Interviewer: How does an antibody grip a surface that mixes long, charged side chains with nonpolar, proline-rich loop? That is the problem posed by this STAS domain-containing protein from Streptomycetaceae.

The target sequence: MTAPAPVTGGLIHSVTRDPQARTTVVRLHGELDVLTASELIPSLLGLAGEGDHELVLDLSAVGFCDSSGANAFLQVNRRLAAGTRLLLRGVSRQPAKVLRLLGLHRTVPCEFAPPARP

The starting heavy and light variable domains: VH: EVQLVESGGGLVQPGGSLRLSCAASGYDIDDYSMNWVRQAPGKGLEWVGDIEYGDGTTNYNQNFKDRFTISRDKSKNTAYLQMNSLRAEDTAVYYCARVNDYEPSSEFEFYWGQGTLVTVSS VL: DIQMTQSPSSLSASVGDRVTITCRASESLRFGTKSRLNWFQQKPGKAPKLLIYSASTLQSGVPSRFSGSGSGTDFTLTISSLQPEDFATYYCHQSYLYPRAFGQGTKVEIK

Designer: It has to accommodate both chemistries, across arginine-bearing helices and strands and a loop running from target Val108 to Pro115. All structures and outcomes here are model predictions, not measurements. Numbering is sequential along each chain.

Interviewer: What does heavy D55K+Y102I do?

Designer: It ranks far lower. In the parent sequence, heavy Asp55 in CDR-H2 forms a salt bridge with target Arg100, while heavy Tyr102 in CDR-H3 lies against Pro114 and Pro115 and hydrogen-bonds to Arg117. The variant has no reliable predicted placement, so charge repulsion and the lost ring are only suspects.

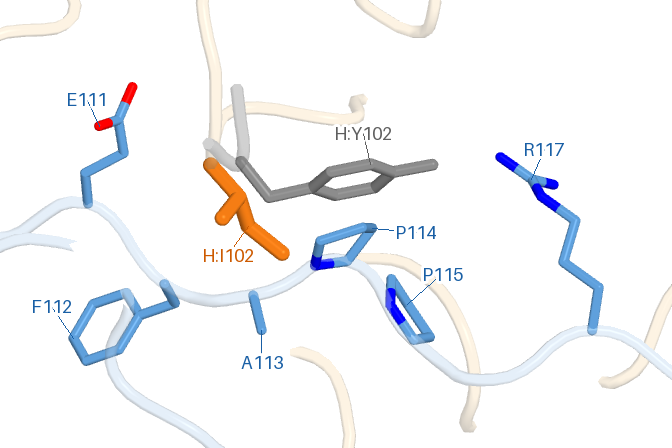
Heavy Y102I near target Pro114, Pro115 and Arg117, with the old side chain gray, the new one orange and target residues blue. Here and below, any dashes link polar atoms that lie close in one sampled model; some don't hold up in repeat predictions, and the text doesn't count them.

Interviewer: And heavy N59M+Y102W?

Designer: The modelled interaction gets stronger, and this becomes the parent sequence. Heavy Met59 in CDR-H2 rests against target His105, where asparagine made a hydrogen bond. Heavy Trp102 covers both prolines but drops the bond to Arg117. Broad aromatic faces generally suit proline rings, though neither replacement can take the credit alone.

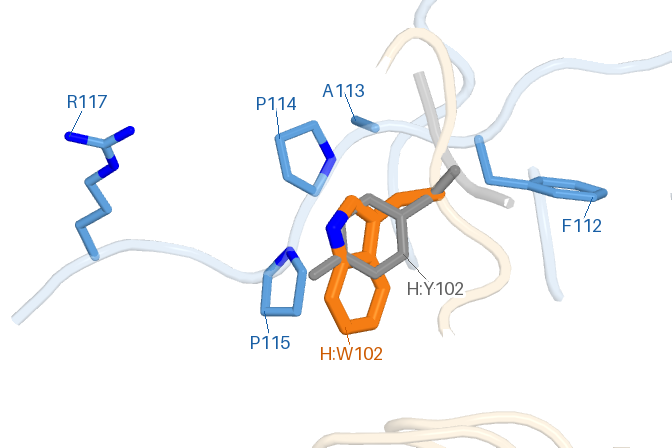
Heavy Y102W beside target Pro114, Pro115 and Arg117.

Interviewer: What about light Y96W, in CDR-L3?

Designer: That ranks far lower. Light Tyr96 contacts target Arg85 and Pro109 and hydrogen-bonds to the arginine. With tryptophan, the complex cannot be placed with confidence; perhaps the larger ring fits poorly.

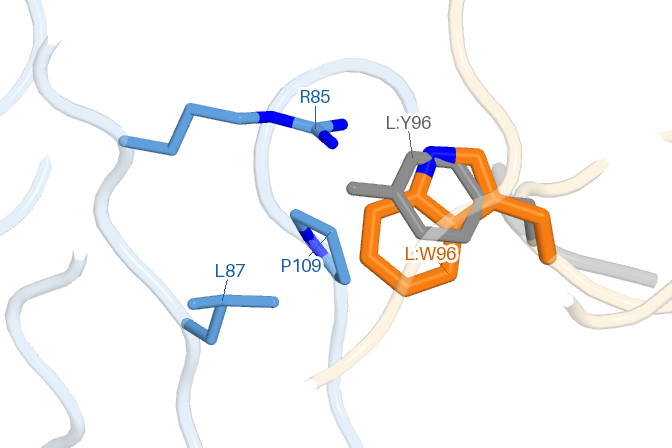
Light Y96W with target Arg85, Leu87 and Pro109.

Interviewer: How does heavy P104Y, in CDR-H3, compare?

Designer: The ranking hardly moves, so the parent sequence stays. Proline touches target Glu111, whereas tyrosine finds no consistent partner, suggesting that this contact contributes little.

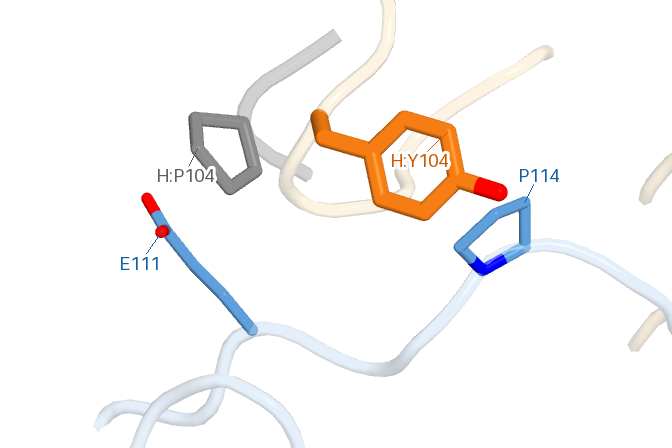
Heavy P104Y near target Glu111 and Pro114.

Interviewer: What happens with light F31N, in CDR-L1?

Designer: The modelled interaction gets much weaker. Light Phe31 spans target Leu87, Pro109, Cys110 and Glu111. Asparagine keeps the Leu87 contact and hydrogen-bonds to Glu111, but a small amide apparently cannot replace a ring covering this largely nonpolar patch.

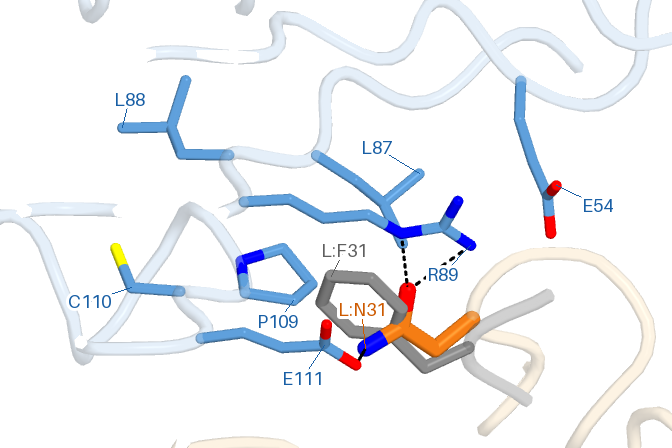
Light F31N among target Leu87, Pro109, Cys110 and Glu111.

Interviewer: And heavy D55Q+W102I?

Designer: This pair ranks far lower. Heavy Asp55 only grazes target Arg93 and Lys97 here, while glutamine settles against Lys97. Heavy Ile102 still meets both prolines, and heavy Asp31 gains a salt bridge to Arg117. The contacts don't explain the drop; losing the negative charge, the aromatic face or both might.

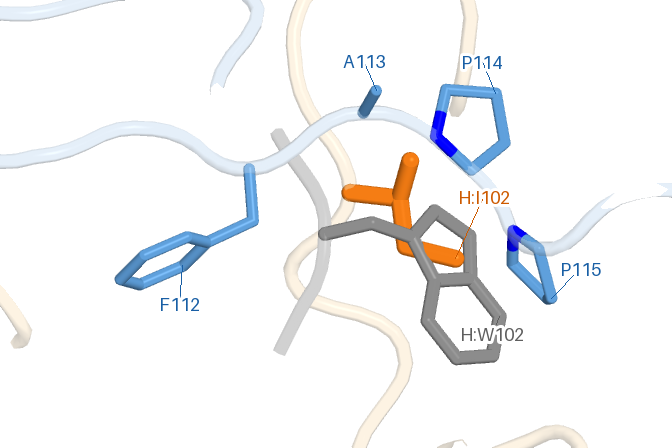
Heavy W102I next to target Pro114 and Pro115.

Interviewer: What comes of heavy Y53H+M59N?

Designer: A much weaker modelled interaction. Heavy Tyr53 in CDR-H2 hydrogen-bonds to the backbone of target Ala113 and leans on Pro115; histidine merely brushes Arg100 and Ala113. Heavy Asn59 regains its hydrogen bond to His105. Losing the tyrosine's hold is a plausible cause, but it isn't isolated.

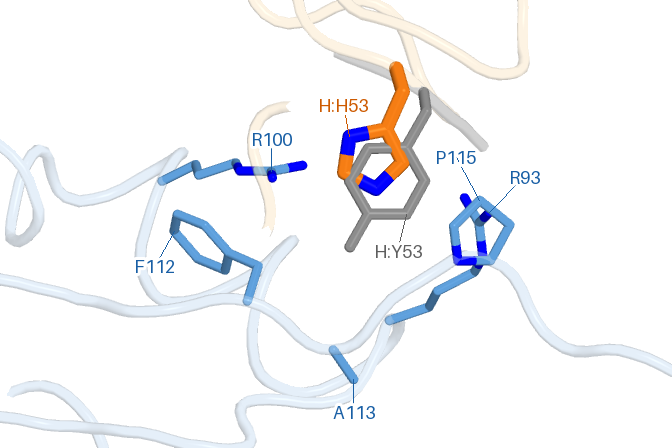
Heavy Y53H with target Arg100, Ala113 and Pro115.

Interviewer: And heavy M59S by itself?

Designer: It ranks about level and isn't kept. Serine replaces methionine's packing against target His105 with a hydrogen bond, so either kind of contact seems to serve.

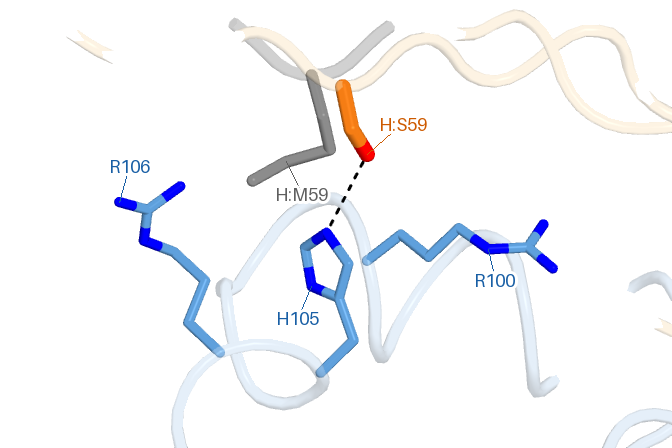
Heavy M59S beside target His105 and Arg106.

Interviewer: What does light R36K, in CDR-L1, do?

Designer: It ranks higher and is carried forward. Lysine preserves arginine's salt bridge to target Glu111 and also lies against that residue, perhaps a closer fit for the same charge. Light Phe31 picks up target Arg89, but it does so in the level-ranking heavy P104Y and M59S variants too.

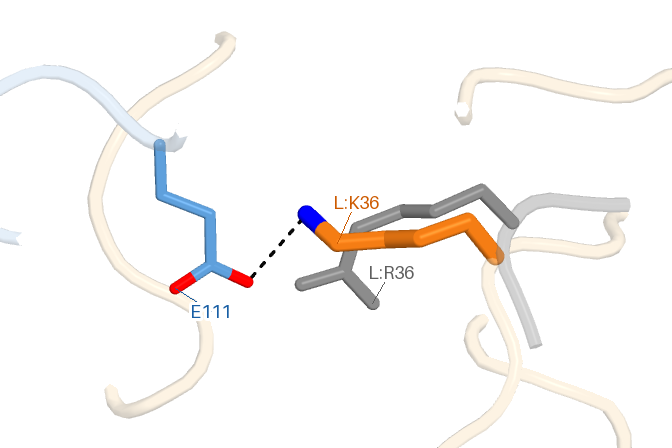
Light R36K facing target Glu111.

Interviewer: How about heavy Y53H+W102Y?

Designer: The modelled interaction is essentially unchanged, and the parent sequence stands. This time heavy His53 keeps the Ala113 backbone bond and the Pro115 contact, while trading target Phe112 for Arg93. Heavy Tyr102 covers the prolines as tryptophan does. Histidine can therefore be tolerated, apparently depending on the surrounding sequence.

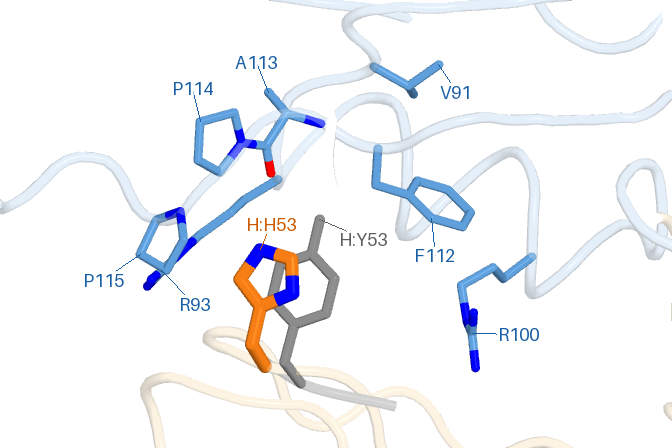
Heavy Y53H near target Arg93, Phe112, Ala113 and Pro115.

Interviewer: And light Y96L?

Designer: It ranks lower. Leucine retains target Pro109 but loses tyrosine's packing and hydrogen bond with Arg85. The salt bridge from light Glu27 to Arg85 also goes, and a new backbone bond from light Arg30 seems not to compensate.

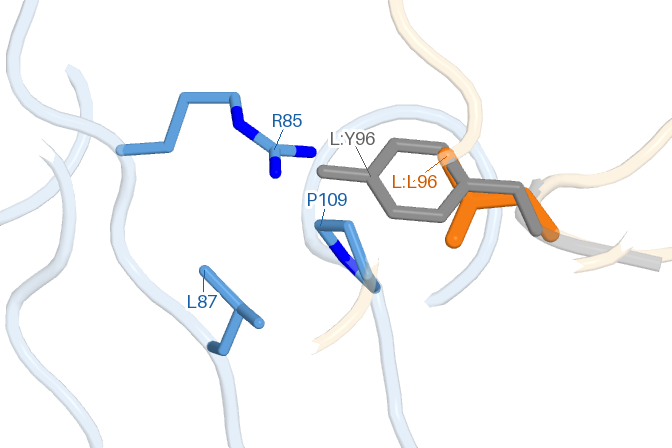
Light Y96L with target Arg85 and Pro109.

Interviewer: What about a polar side chain there, light Y96N?

Designer: The modelled interaction gets weaker here too. Asparagine touches only target Pro109, the light Glu27 bridge disappears, and light Arg30 bonds to Arg85 through the backbone while bringing like charges close. Polar or nonpolar, a shorter side chain appears unable to reach Arg85.

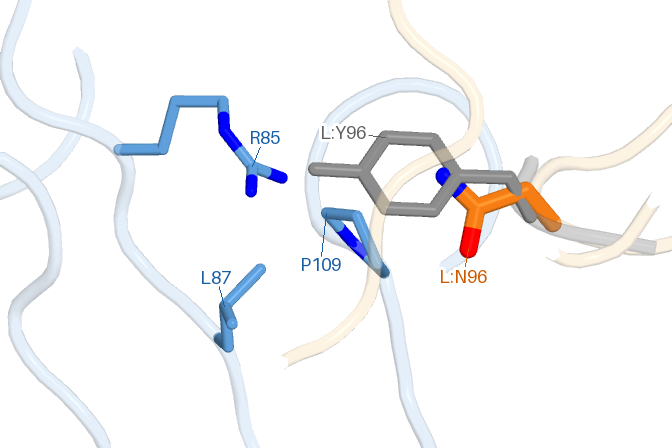
Light Y96N beside target Arg85 and Pro109.

Interviewer: How does heavy Y53K fare?

Designer: Lower than the parent sequence. Tyrosine contacts target Phe112 and Pro115 and bonds to the Ala113 backbone, whereas lysine only skims Phe112 and Ala113. A flexible, charged chain probably holds this loop less well than a polar ring can.

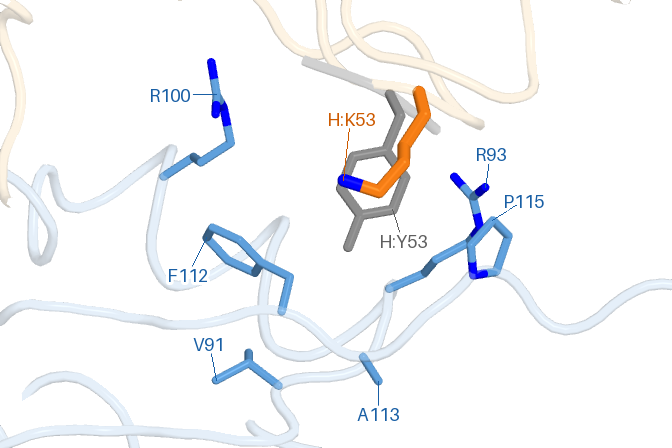
Heavy Y53K near target Phe112, Ala113 and Pro115.

Interviewer: And heavy D31V+light Y96W?

Designer: The variant ranks far lower. Heavy position 31, in CDR-H1, scarcely reaches target Pro115 with either side chain. Light Trp96 contacts Arg85 and Pro109 but lacks tyrosine's hydrogen bond. Tryptophan is the likelier cause, since on its own it also ranks far lower in an earlier parent sequence.

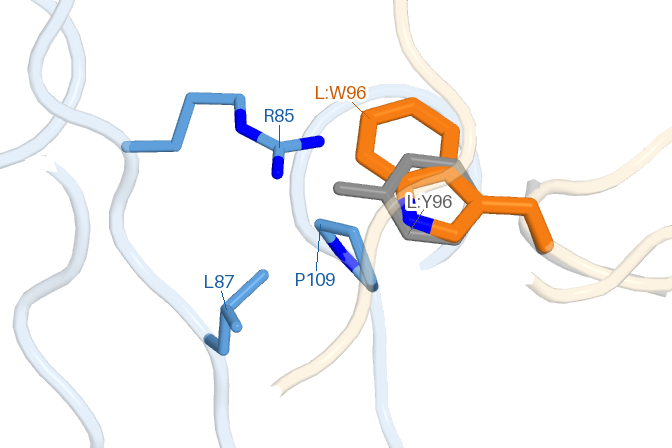
Light Y96W alongside target Arg85, Leu87 and Pro109.

Interviewer: What does light Y98F, in CDR-L3, change?

Designer: The ranking stays about the same, so it isn't adopted. Phenylalanine loses contact with target Arg106 but keeps the packing and backbone-to-backbone hydrogen bond with His105, so the hydroxyl looks dispensable. Meanwhile, target Arg100 switches its salt bridge from heavy Asp55 to heavy Asp50.

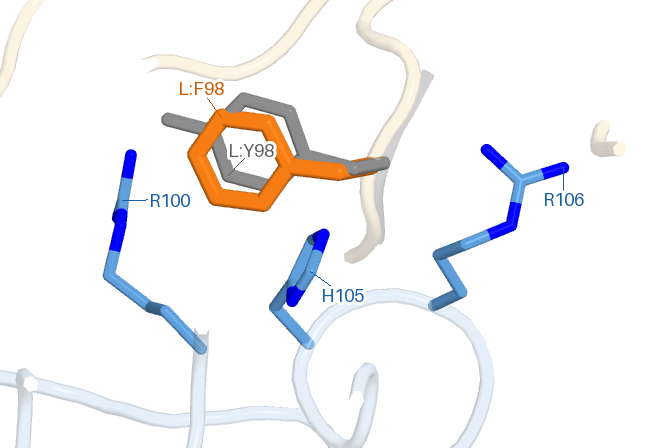
Light Y98F with target Arg100, His105 and Arg106.

Interviewer: And heavy D101N, in CDR-H3?

Designer: The modelled interaction holds steady, and the parent sequence remains. Both side chains sit at the fringe of target Phe112, where the charge seems to matter little.

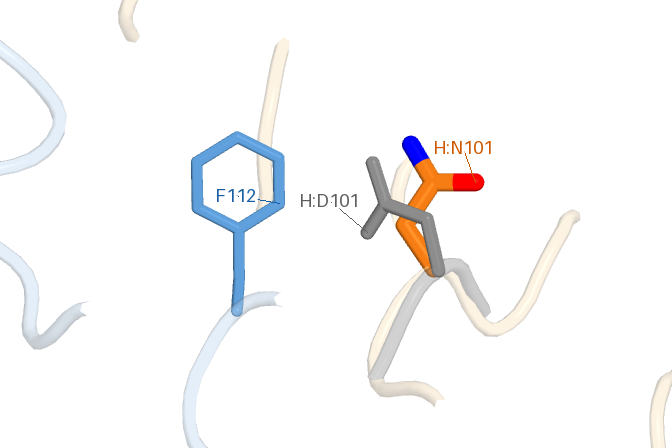
Heavy D101N near target Phe112.

Interviewer: What happens with heavy E52F, in CDR-H2?

Designer: It ranks higher and is kept. Glutamate contacts target Arg100 and forms a salt bridge with it; phenylalanine gives up the bridge but lies against both Arg100 and His105. Heavy Thr57 also gains Leu101, and heavy Pro104 gains Pro114. An aromatic face can pair well with arginine, and heavy Asp55 still supplies a countercharge, which may explain why the trade pays.

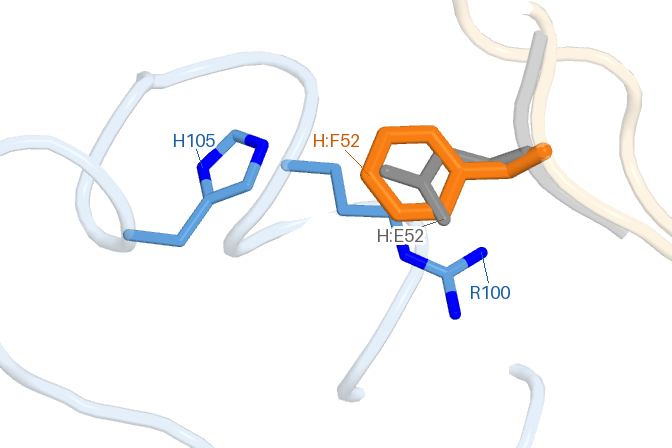
Heavy E52F beside target Arg100 and His105.

Interviewer: Which design ranks highest overall?

Designer: The one carrying heavy E52F+N59M+Y102W and light R36K. It ranks far higher than the start, with a confidently predicted interface.

Its sequences: VH: EVQLVESGGGLVQPGGSLRLSCAASGYDIDDYSMNWVRQAPGKGLEWVGDIFYGDGTTMYNQNFKDRFTISRDKSKNTAYLQMNSLRAEDTAVYYCARVNDWEPSSEFEFYWGQGTLVTVSS VL: DIQMTQSPSSLSASVGDRVTITCRASESLRFGTKSKLNWFQQKPGKAPKLLIYSASTLQSGVPSRFSGSGSGTDFTLTISSLQPEDFATYYCHQSYLYPRAFGQGTKVEIK

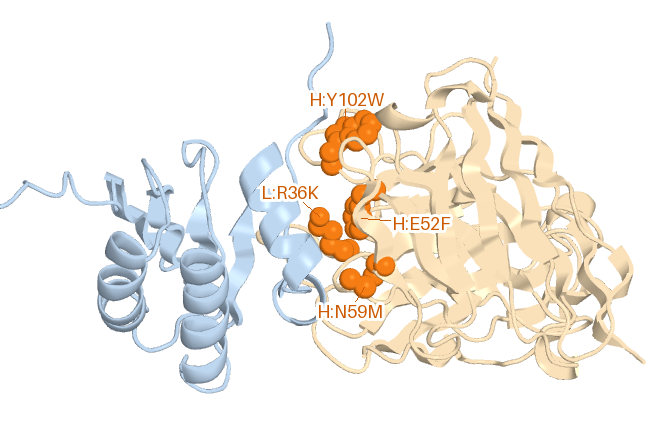
The whole final complex, with the target pale blue, the binder pale orange and side chains that differ from the start as orange spheres.

Interviewer: So what does this target want from a binder?

Designer: The predictions favor rings laid along its loop and helical face, supported by well-placed charges. On the light chain, that means Phe31 over target Leu87 and Pro109 to Glu111, Tyr96 reaching Arg85 and Pro109, and Lys36 paired with Glu111. On the heavy chain, they favor Phe52 against target Arg100 and His105, a ring at 53 that bonds to the Ala113 backbone, and tryptophan or tyrosine at 102 over the prolines. Heavy 59, 101 and 104 and light 98 tolerate the single replacements tried.

The predictions disfavor asparagine at light 31, leucine, asparagine or tryptophan at light 96, and lysine at heavy 53. They also argue against removing heavy Asp55's charge together with the ring at heavy 102, though those effects are never separated.